The target was an endonuclease from Alphaproteobacteria, possibly a single domain of it, with the sequence: MHADFQPCTYIMASARNGTLYTGVTSHLIQRVCQHRDGMFGGFTRRYGVKRLVWFELAGTMHGAITREKRIKNWQRKWKIELIEAANPDWRDLAEELGLPQLET

The starting binder was a nanobody with the sequence: EVKLVESGGGLVQPGGSLRLSCAASGFTVSKSLVGWYRQTPGKQRDLVADINGTAPTYYGDSVKGRFTISRDNTKNTVYLQMNSLKPEDTAVYYCAKQSASLENGGGYWGQGTQVTVSS

The two are predicted to dock like this:
């Protein structure tokens, strides 16, 4: 990325309509790589939550954190609506950011 | 093509009301996260309200109770009803839809509509 610091709220998924994880970062590509490698352990590692299905850039970390807290408290149906509004096929958006396709 | 066009801004006295409209094309407002933001010179855009699918609407603390976001799915339009306007509500108001890419700063924005609250 040309910007080294970019506040961002994101959602990872294990599969279409699968397990979801909402997060916030200032370095989206690095964070997605970390999820793919299972570096965080716990929930995302246990459930294989490696596909980037939604993200939103913010002007500040405060804005990104506020959005992340709101989305974390949403019902699952609202998170699905959000994902499918911009990504109806649940594509791994990391591929459009330049990361290799996940192995199947 | 995603397009958003704001209208309804203007000059109004304190205590007055305005209704902003955001006409959208290229996407369905009922299935999208659409927000109203406002910006004063020299400051970052501030989230005023948003609406997303069937989720509860959001309002910033400074406008809660005075502003109402809504949509008309048959017209594919999002509204911001602004009541009890104060001089501090003076700003350019933008309608925005988020995008799933890095283009345009991660979002689609309208051109903005000026709201001025002055006696």
């Amino acid at each position: 990325m040309h910007a080294d610091f970019q506040p961002c709220t994101y959602i990872m998924a294990s599969a279409r309509n699968g397990t979801l994880y909402t997060g916030v970062t200032s370095h989206l590509i690095q964070r997605v790589c970390q999820h793919r490698d299972g570096m965080f352990g716990g929930f995302t590692r246990r459930y294989g939550v490696k596909r980037l299905v939604w993200f939103e850039l913010a002007g500040t970390m405060h804005g990104a954190i506020t959005r992340e807290k709101r989305i974390k408290n949403w019902q699952r149906k609202w998170k699905i609506e959000l994902i499918e509004a911009a990504n109806p096929d649940w594509r791994d958006l990391a591929e459009e950011l330049g990361l290799p396709q996940l192995e199947t | 093509e995603v397009k958003l066009v704001e209208s309804g801004g203007g000059l109004v006295q304190p205590g007055g009301s305005l209704r902003l409209s955001c006409a959208a094309s290229g996407f369905t407002v009922s299935k999208s996260l659409v927000g109203w933001y406002r910006q004063t010179p020299g400051k970052q855009r501030d989230l005023v309200a948003d609406i997303n699918g069937t989720a509860p609407t959001y309002y910033g603390d400074s406008v809660k109770g005075r502003f109402t976001i809504s949509r008309d799915n048959t017209k594919n339009t999002v509204y911001l009803q602004m009541n009890s306007l104060k001089p501090e509500d003076t700003a350019v108001y933008y309608c925005a839809k988020q995008s799933a890419s890095l283009e345009n700063g991660g979002g689609y924005w309208g051109q903005g509509t000026q709201v001025t609250v002055s006696s």

The site centred on a target strand, V53 to L57, and the loop following it. Nearby helices and loops supplied the basic residues R67 and R70, a largely nonpolar patch around W74, W78 and L82, and the leucines L93 and L97. Residues are numbered sequentially along each chain, without an antibody numbering scheme.

All structures and effects described here were computed, and none was measured. Each candidate was compared with the parent sequence, meaning the highest-ranked design up to that point.

## Candidate 1: L33D/N52T

The double substitution L33D/N52T ranked lower than the starting nanobody. In the parent sequence, L33 of CDR1 rested against target L82, while N52 of CDR2 only grazed target W74, W78, E81 and L82. The candidate could not be placed reliably, so its contacts were unknown. A carboxylate is a poor partner for leucine, which may explain the decline, but the substitutions were not tested separately.

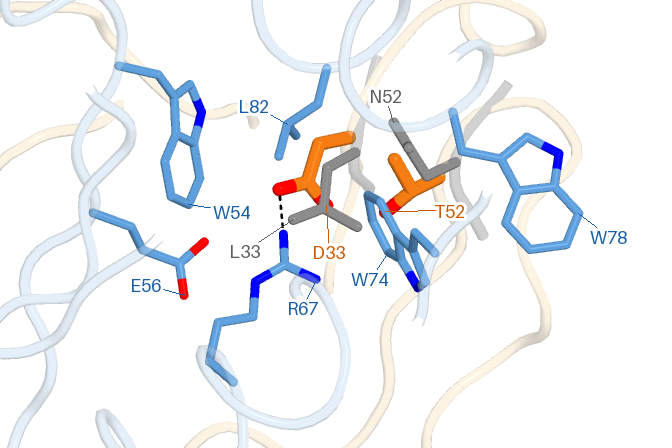
L33D/N52T with target W74, W78 and L82, showing old side chains in gray, new ones in orange and target residues in blue. Throughout, dashed lines are the polar contacts of just the one model drawn; some don't hold up in repeat predictions, and the text doesn't count them.

## Candidate 2: T54S/P56A

In CDR2, T54S/P56A was predicted to weaken binding greatly. Binder T54 had hydrogen-bonded to target W78 and E81 through both side chain and backbone. Binder P56 had lain against W78, with its backbone bonded to target R70. No dependable pose emerged for the candidate. Serine keeps the hydroxyl of threonine but lacks its methyl group, and alanine lacks the proline ring, so the pair may have cost both packing and loop rigidity.

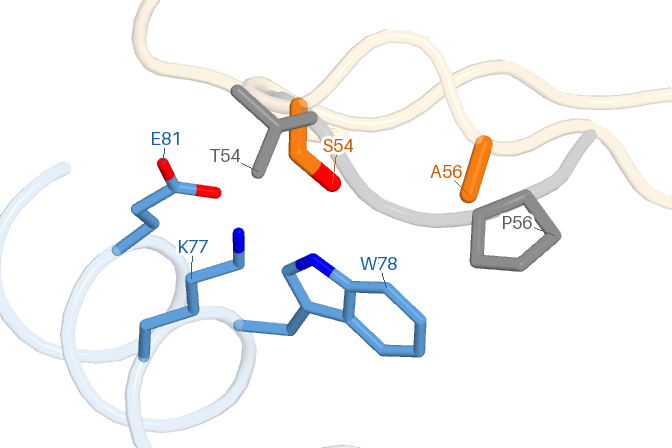
T54S/P56A laid onto the parent pose, with target K77, W78 and E81.

## Candidate 3: S32A/G106F

With S32A/G106F, predicted affinity increased, and both substitutions were carried forward. Binder position 32, in CDR1, only brushed target A85 as either serine or alanine. In CDR3, G106 had scarcely reached target L57, whereas F106 packed against target F55, E96 and L97. Binder L102 gave up its packing on F55 and L97 and gained a backbone hydrogen bond to E96. Covering nonpolar surface with an aromatic ring is a plausible source of the gain, although the result belongs to the pair.

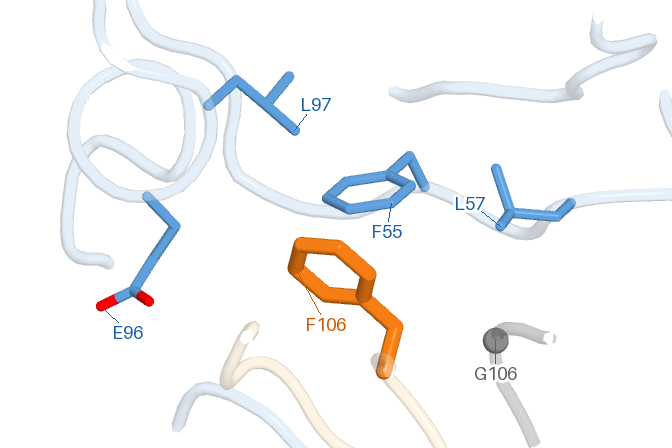
G106F with target F55, L57, E96 and L97.

## Candidate 4: P56K

The CDR2 substitution P56K ranked far below the new parent sequence. Proline had packed against target W78, and the lysine variant had no trustworthy placement. A compact, rigid ring suits the flat surface of tryptophan, and a flexible, charged chain probably could not replace it. The positive charge of nearby target R70 may have added to the penalty.

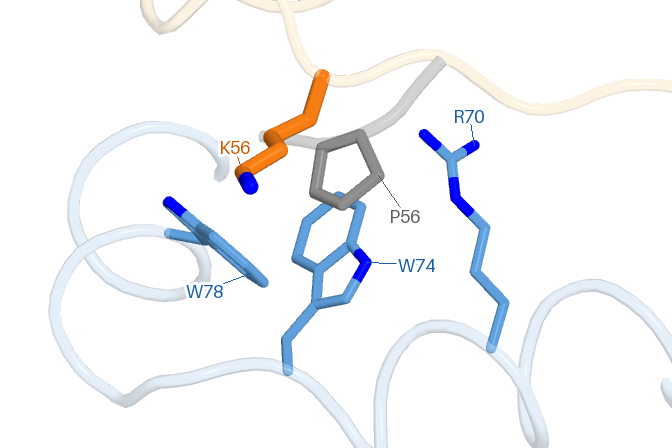
P56K superimposed on the parent pose, with target R70, W74 and W78.

## Candidate 5: L33F

L33F, in CDR1, was predicted to be deleterious. In the model of this parent sequence, L33 made only glancing contact with target E56, R67, L82 and A85, and the phenylalanine variant could not be positioned with confidence. Such light contacts do not explain the loss. The space may be too restricted for an aromatic ring, even though the substitution preserved nonpolar character.

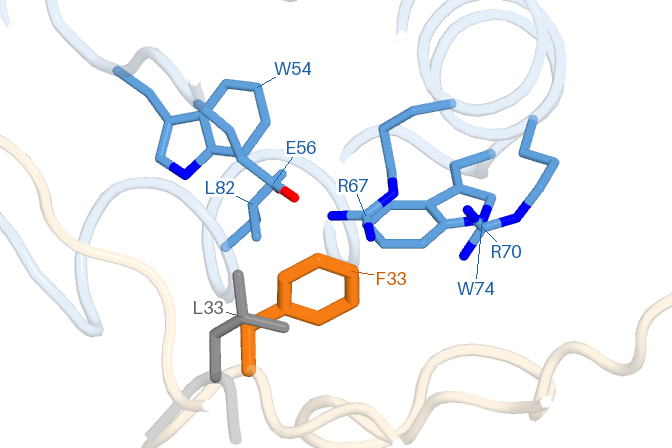
L33F among target W54, E56, R67, R70, W74 and L82.

## Candidate 6: T54K

Predicted affinity decreased sharply with T54K. The CDR2 threonine had formed side-chain hydrogen bonds to target W78 and E81 and a backbone bond to E81, while the candidate's pose was uncertain. Lysine might seem a natural partner for glutamate, but its amine lies much farther from the backbone than a threonine hydroxyl does. The close geometry of the original bonds probably mattered more than charge complementarity.

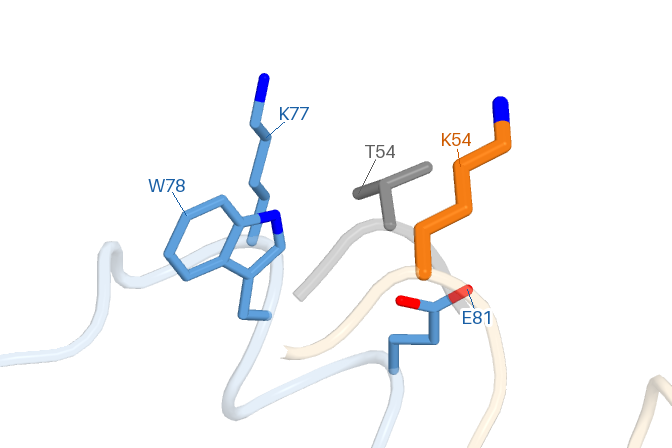
T54K beside target K77, W78 and E81.

## Candidate 7: P56V/A100Q

The combination P56V/A100Q ranked far lower than the parent sequence. Binder P56 had contacted target W78, and A100 of CDR3 had sat against target A86 and L93. No reliable complex was obtained, and the two effects could not be separated. However, proline had now been replaced by alanine, lysine and valine, always in a candidate that fell steeply, which suggested that a merely nonpolar side chain was insufficient there.

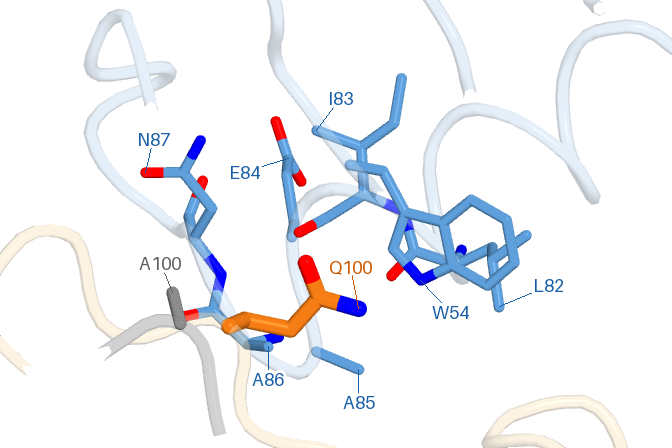
A100Q laid onto the parent pose, with target W54, L82, A85, A86 and N87.

## Candidate 8: A100N

A100N was predicted to strengthen binding and entered the parent sequence. Alanine had offered only nonpolar contact with target A86 and L93. Asparagine kept the L93 contact and added a hydrogen bond to the backbone of target F55. A short amide is well suited to exposed backbone groups on a strand, which probably contributed to the gain.

The pose also shifted. Binder L102 settled against target L57 and L97 and lost its bond to E96, while binder F106 moved off target F55 and E96. The benefit may therefore have involved CDR3 more broadly.

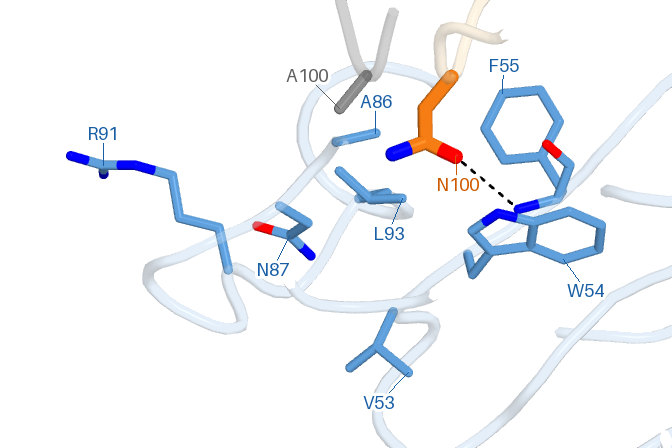
A100N with target W54, F55, A86, N87 and L93.

## Candidate 9: Q98Y

Q98Y, also in CDR3, was predicted to be strongly deleterious. Glutamine had packed against target W54 and hydrogen-bonded both to that residue and to the backbone of target F55. Tyrosine retained the packing and the backbone bond and also reached target A86, but the hydrogen bond to W54 disappeared. Additional surface contact apparently did not compensate for removing a well-placed amide.

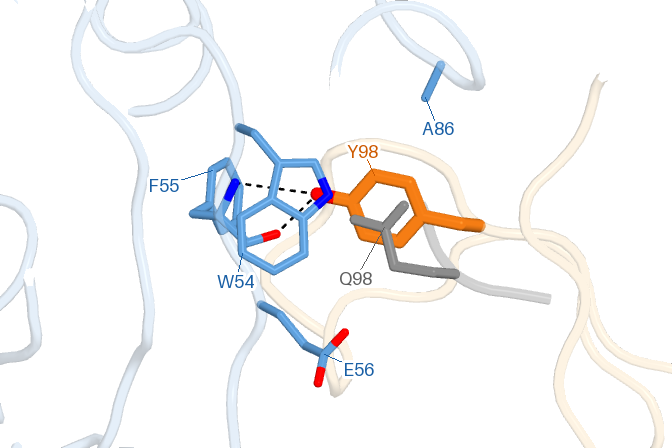
Q98Y with target W54, F55, E56 and A86.

## Candidate 10: S101Y

The candidate carrying S101Y ranked lower. This CDR3 serine had been at the margin of the interface, just touching target F55, and tyrosine made similarly slight contact with target E96. The larger side chain thus found no substantial packing, but the contacts gave no clear reason for the decline.

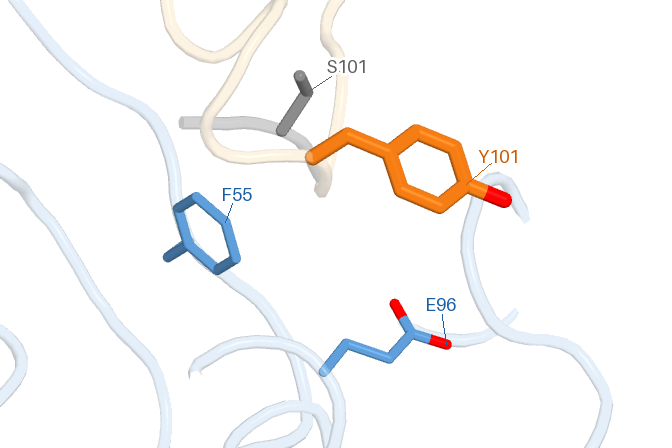
S101Y near target F55 and E96.

## Candidate 11: S101G/L102A

Together, S101G/L102A caused a large decrease in predicted affinity. Binder position 101 remained peripheral, but L102 had been nestled among target F55, L57 and L97, and alanine merely skimmed target E96. Binder Q98 also lost its hydrogen bond and packing with target W54, although binder P56 regained a backbone bond to target R70. Removing leucine from a hydrophobic cluster is a likely cause, and the flexibility of glycine may also have unsettled CDR3.

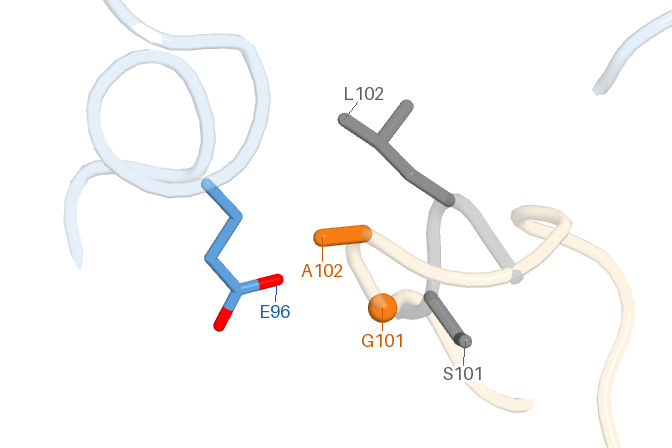
S101G/L102A near target E96, with the parent binder laid onto the new pose.

## Candidate 12: N52L

N52L, in CDR2, was predicted to be beneficial and was retained in the parent sequence. Asparagine had packed only against target L82, whereas leucine contacted target W74, E81 and L82. The two side chains are similar in size, so the gain probably came from presenting hydrocarbon to a largely nonpolar patch. Elsewhere, binder framework residue Q44 acquired a hydrogen bond to the backbone of target G59, and binder T54 lost its packing against E81 while remaining hydrogen-bonded to it.

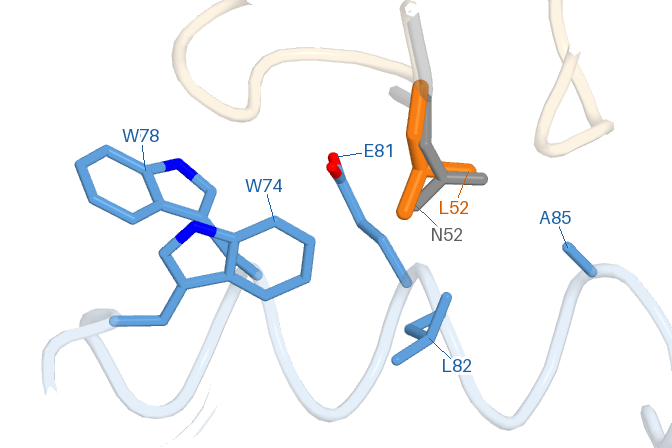
N52L with target W74, W78, E81, L82 and A85.

## Candidate 13: Q98P

Q98P ranked far below the updated parent sequence. Like glutamine, proline lay against target W54 and E56, but it formed no hydrogen bond to W54 or to the backbone of target F55. Binder Q44 also parted from target G59, and binder N100 lost its packing on F55. New contacts, from binder P56, N100 and F106 to target R70, A86 and Q6 respectively, did not make up the difference. The result again pointed to the glutamine amide, although proline may also have strained the loop.

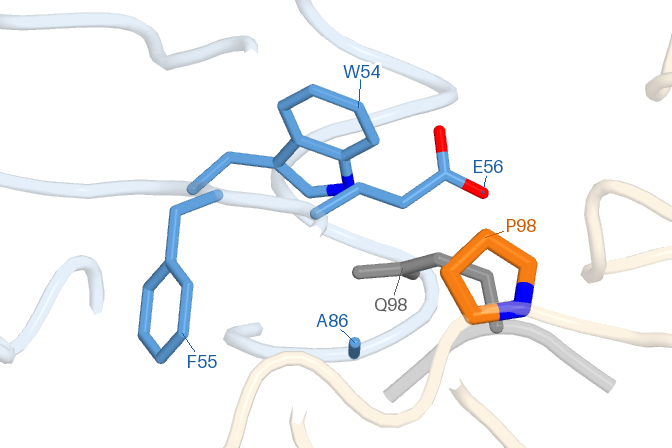
Q98P beside target W54, F55, E56 and A86.

## Candidate 14: N100G

The substitution N100G was predicted to weaken binding severely. Asparagine had fitted against target W54, F55 and L93 while bonding to the F55 backbone, and glycine retained only faint contact with target F55, A86 and L93. Binder Q98 exchanged its hydrogen bond to target W54 for one to E56, and binder Q44 lost its hold on target G59. N100 therefore appeared both to grip the strand and to support contacts elsewhere.

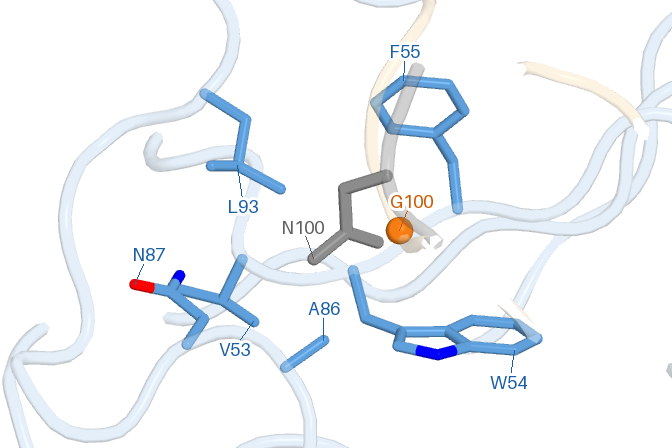
N100G with target W54, F55, A86 and L93.

## Candidate 15: Q98E

With Q98E, predicted affinity decreased steeply. Glutamate still packed against target E56, but this brought like charges together, and the interactions with target W54 and the F55 backbone were lost. Glutamate has nearly the shape of glutamine, yet its carboxylate cannot donate a hydrogen bond. The comparison suggested that this position depends on a neutral donor as well as on fit.

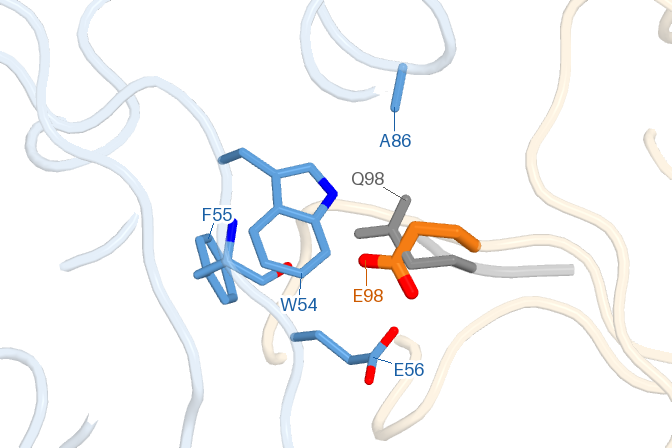
Q98E next to target W54, F55, E56 and A86.

## Candidate 16: D50G/F106R

The pair D50G/F106R ranked far lower than the parent sequence. D50 of CDR2 had formed salt bridges with target R67 and R70, and binder F106 by now rested on target L57 and A58. The candidate yielded no credible pose. Glycine removed the charge partner of the arginines, while the new arginine put a charge where a nonpolar contact had been. Either change could have been responsible.

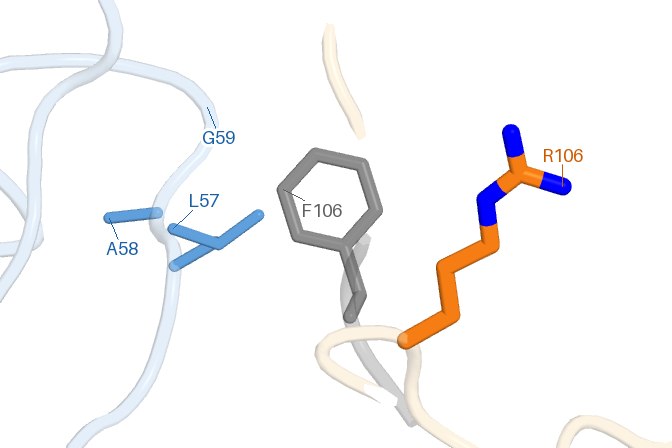
F106R superimposed on the parent pose, with target L57, A58 and G59.

## The final design

Candidate 12 was the best design overall. It carried S32A/N52L/A100N/G106F, ranked far higher than the starting nanobody and had a confidently predicted interface.

Its sequence was: EVKLVESGGGLVQPGGSLRLSCAASGFTVSKALVGWYRQTPGKQRDLVADILGTAPTYYGDSVKGRFTISRDNTKNTVYLQMNSLKPEDTAVYYCAKQSNSLENGFGYWGQGTQVTVSS

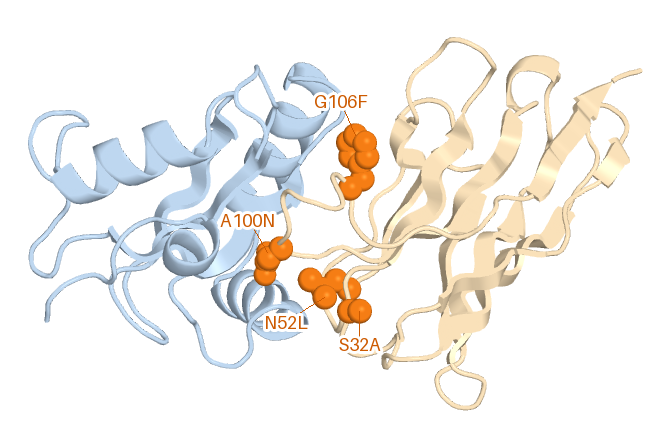
The final complex, with the target in pale blue, the binder in pale orange and side chains that differ from the start as orange spheres.

Along the target strand, the predictions favored neutral amides supported by hydrophobic packing. Binder Q98 and N100 both bonded to the backbone of target F55, and Q98 also bonded to target W54. Tyrosine, proline or glutamate at position 98 and glycine at position 100 were all strongly disfavored. Large nonpolar side chains appeared to suit binder positions 102 and 106, around target L57, although the evidence for both came from double substitutions. Extra bulk at binder L33 or S101 was unfavorable.

On the helical part of the site, the predictions favored leucine at binder position 52 against target W74 and L82, threonine at 54 for hydrogen bonding to target W78 and E81, and proline at 56 against W78. An acidic residue at binder position 50 complemented target R67 and R70, though its contribution was never isolated. The preferred design thus kept these closely fitted polar groups and the proline, avoided lysine at positions 54 and 56 and an acid at position 98, and met the target's nonpolar patches with nonpolar side chains of suitable size.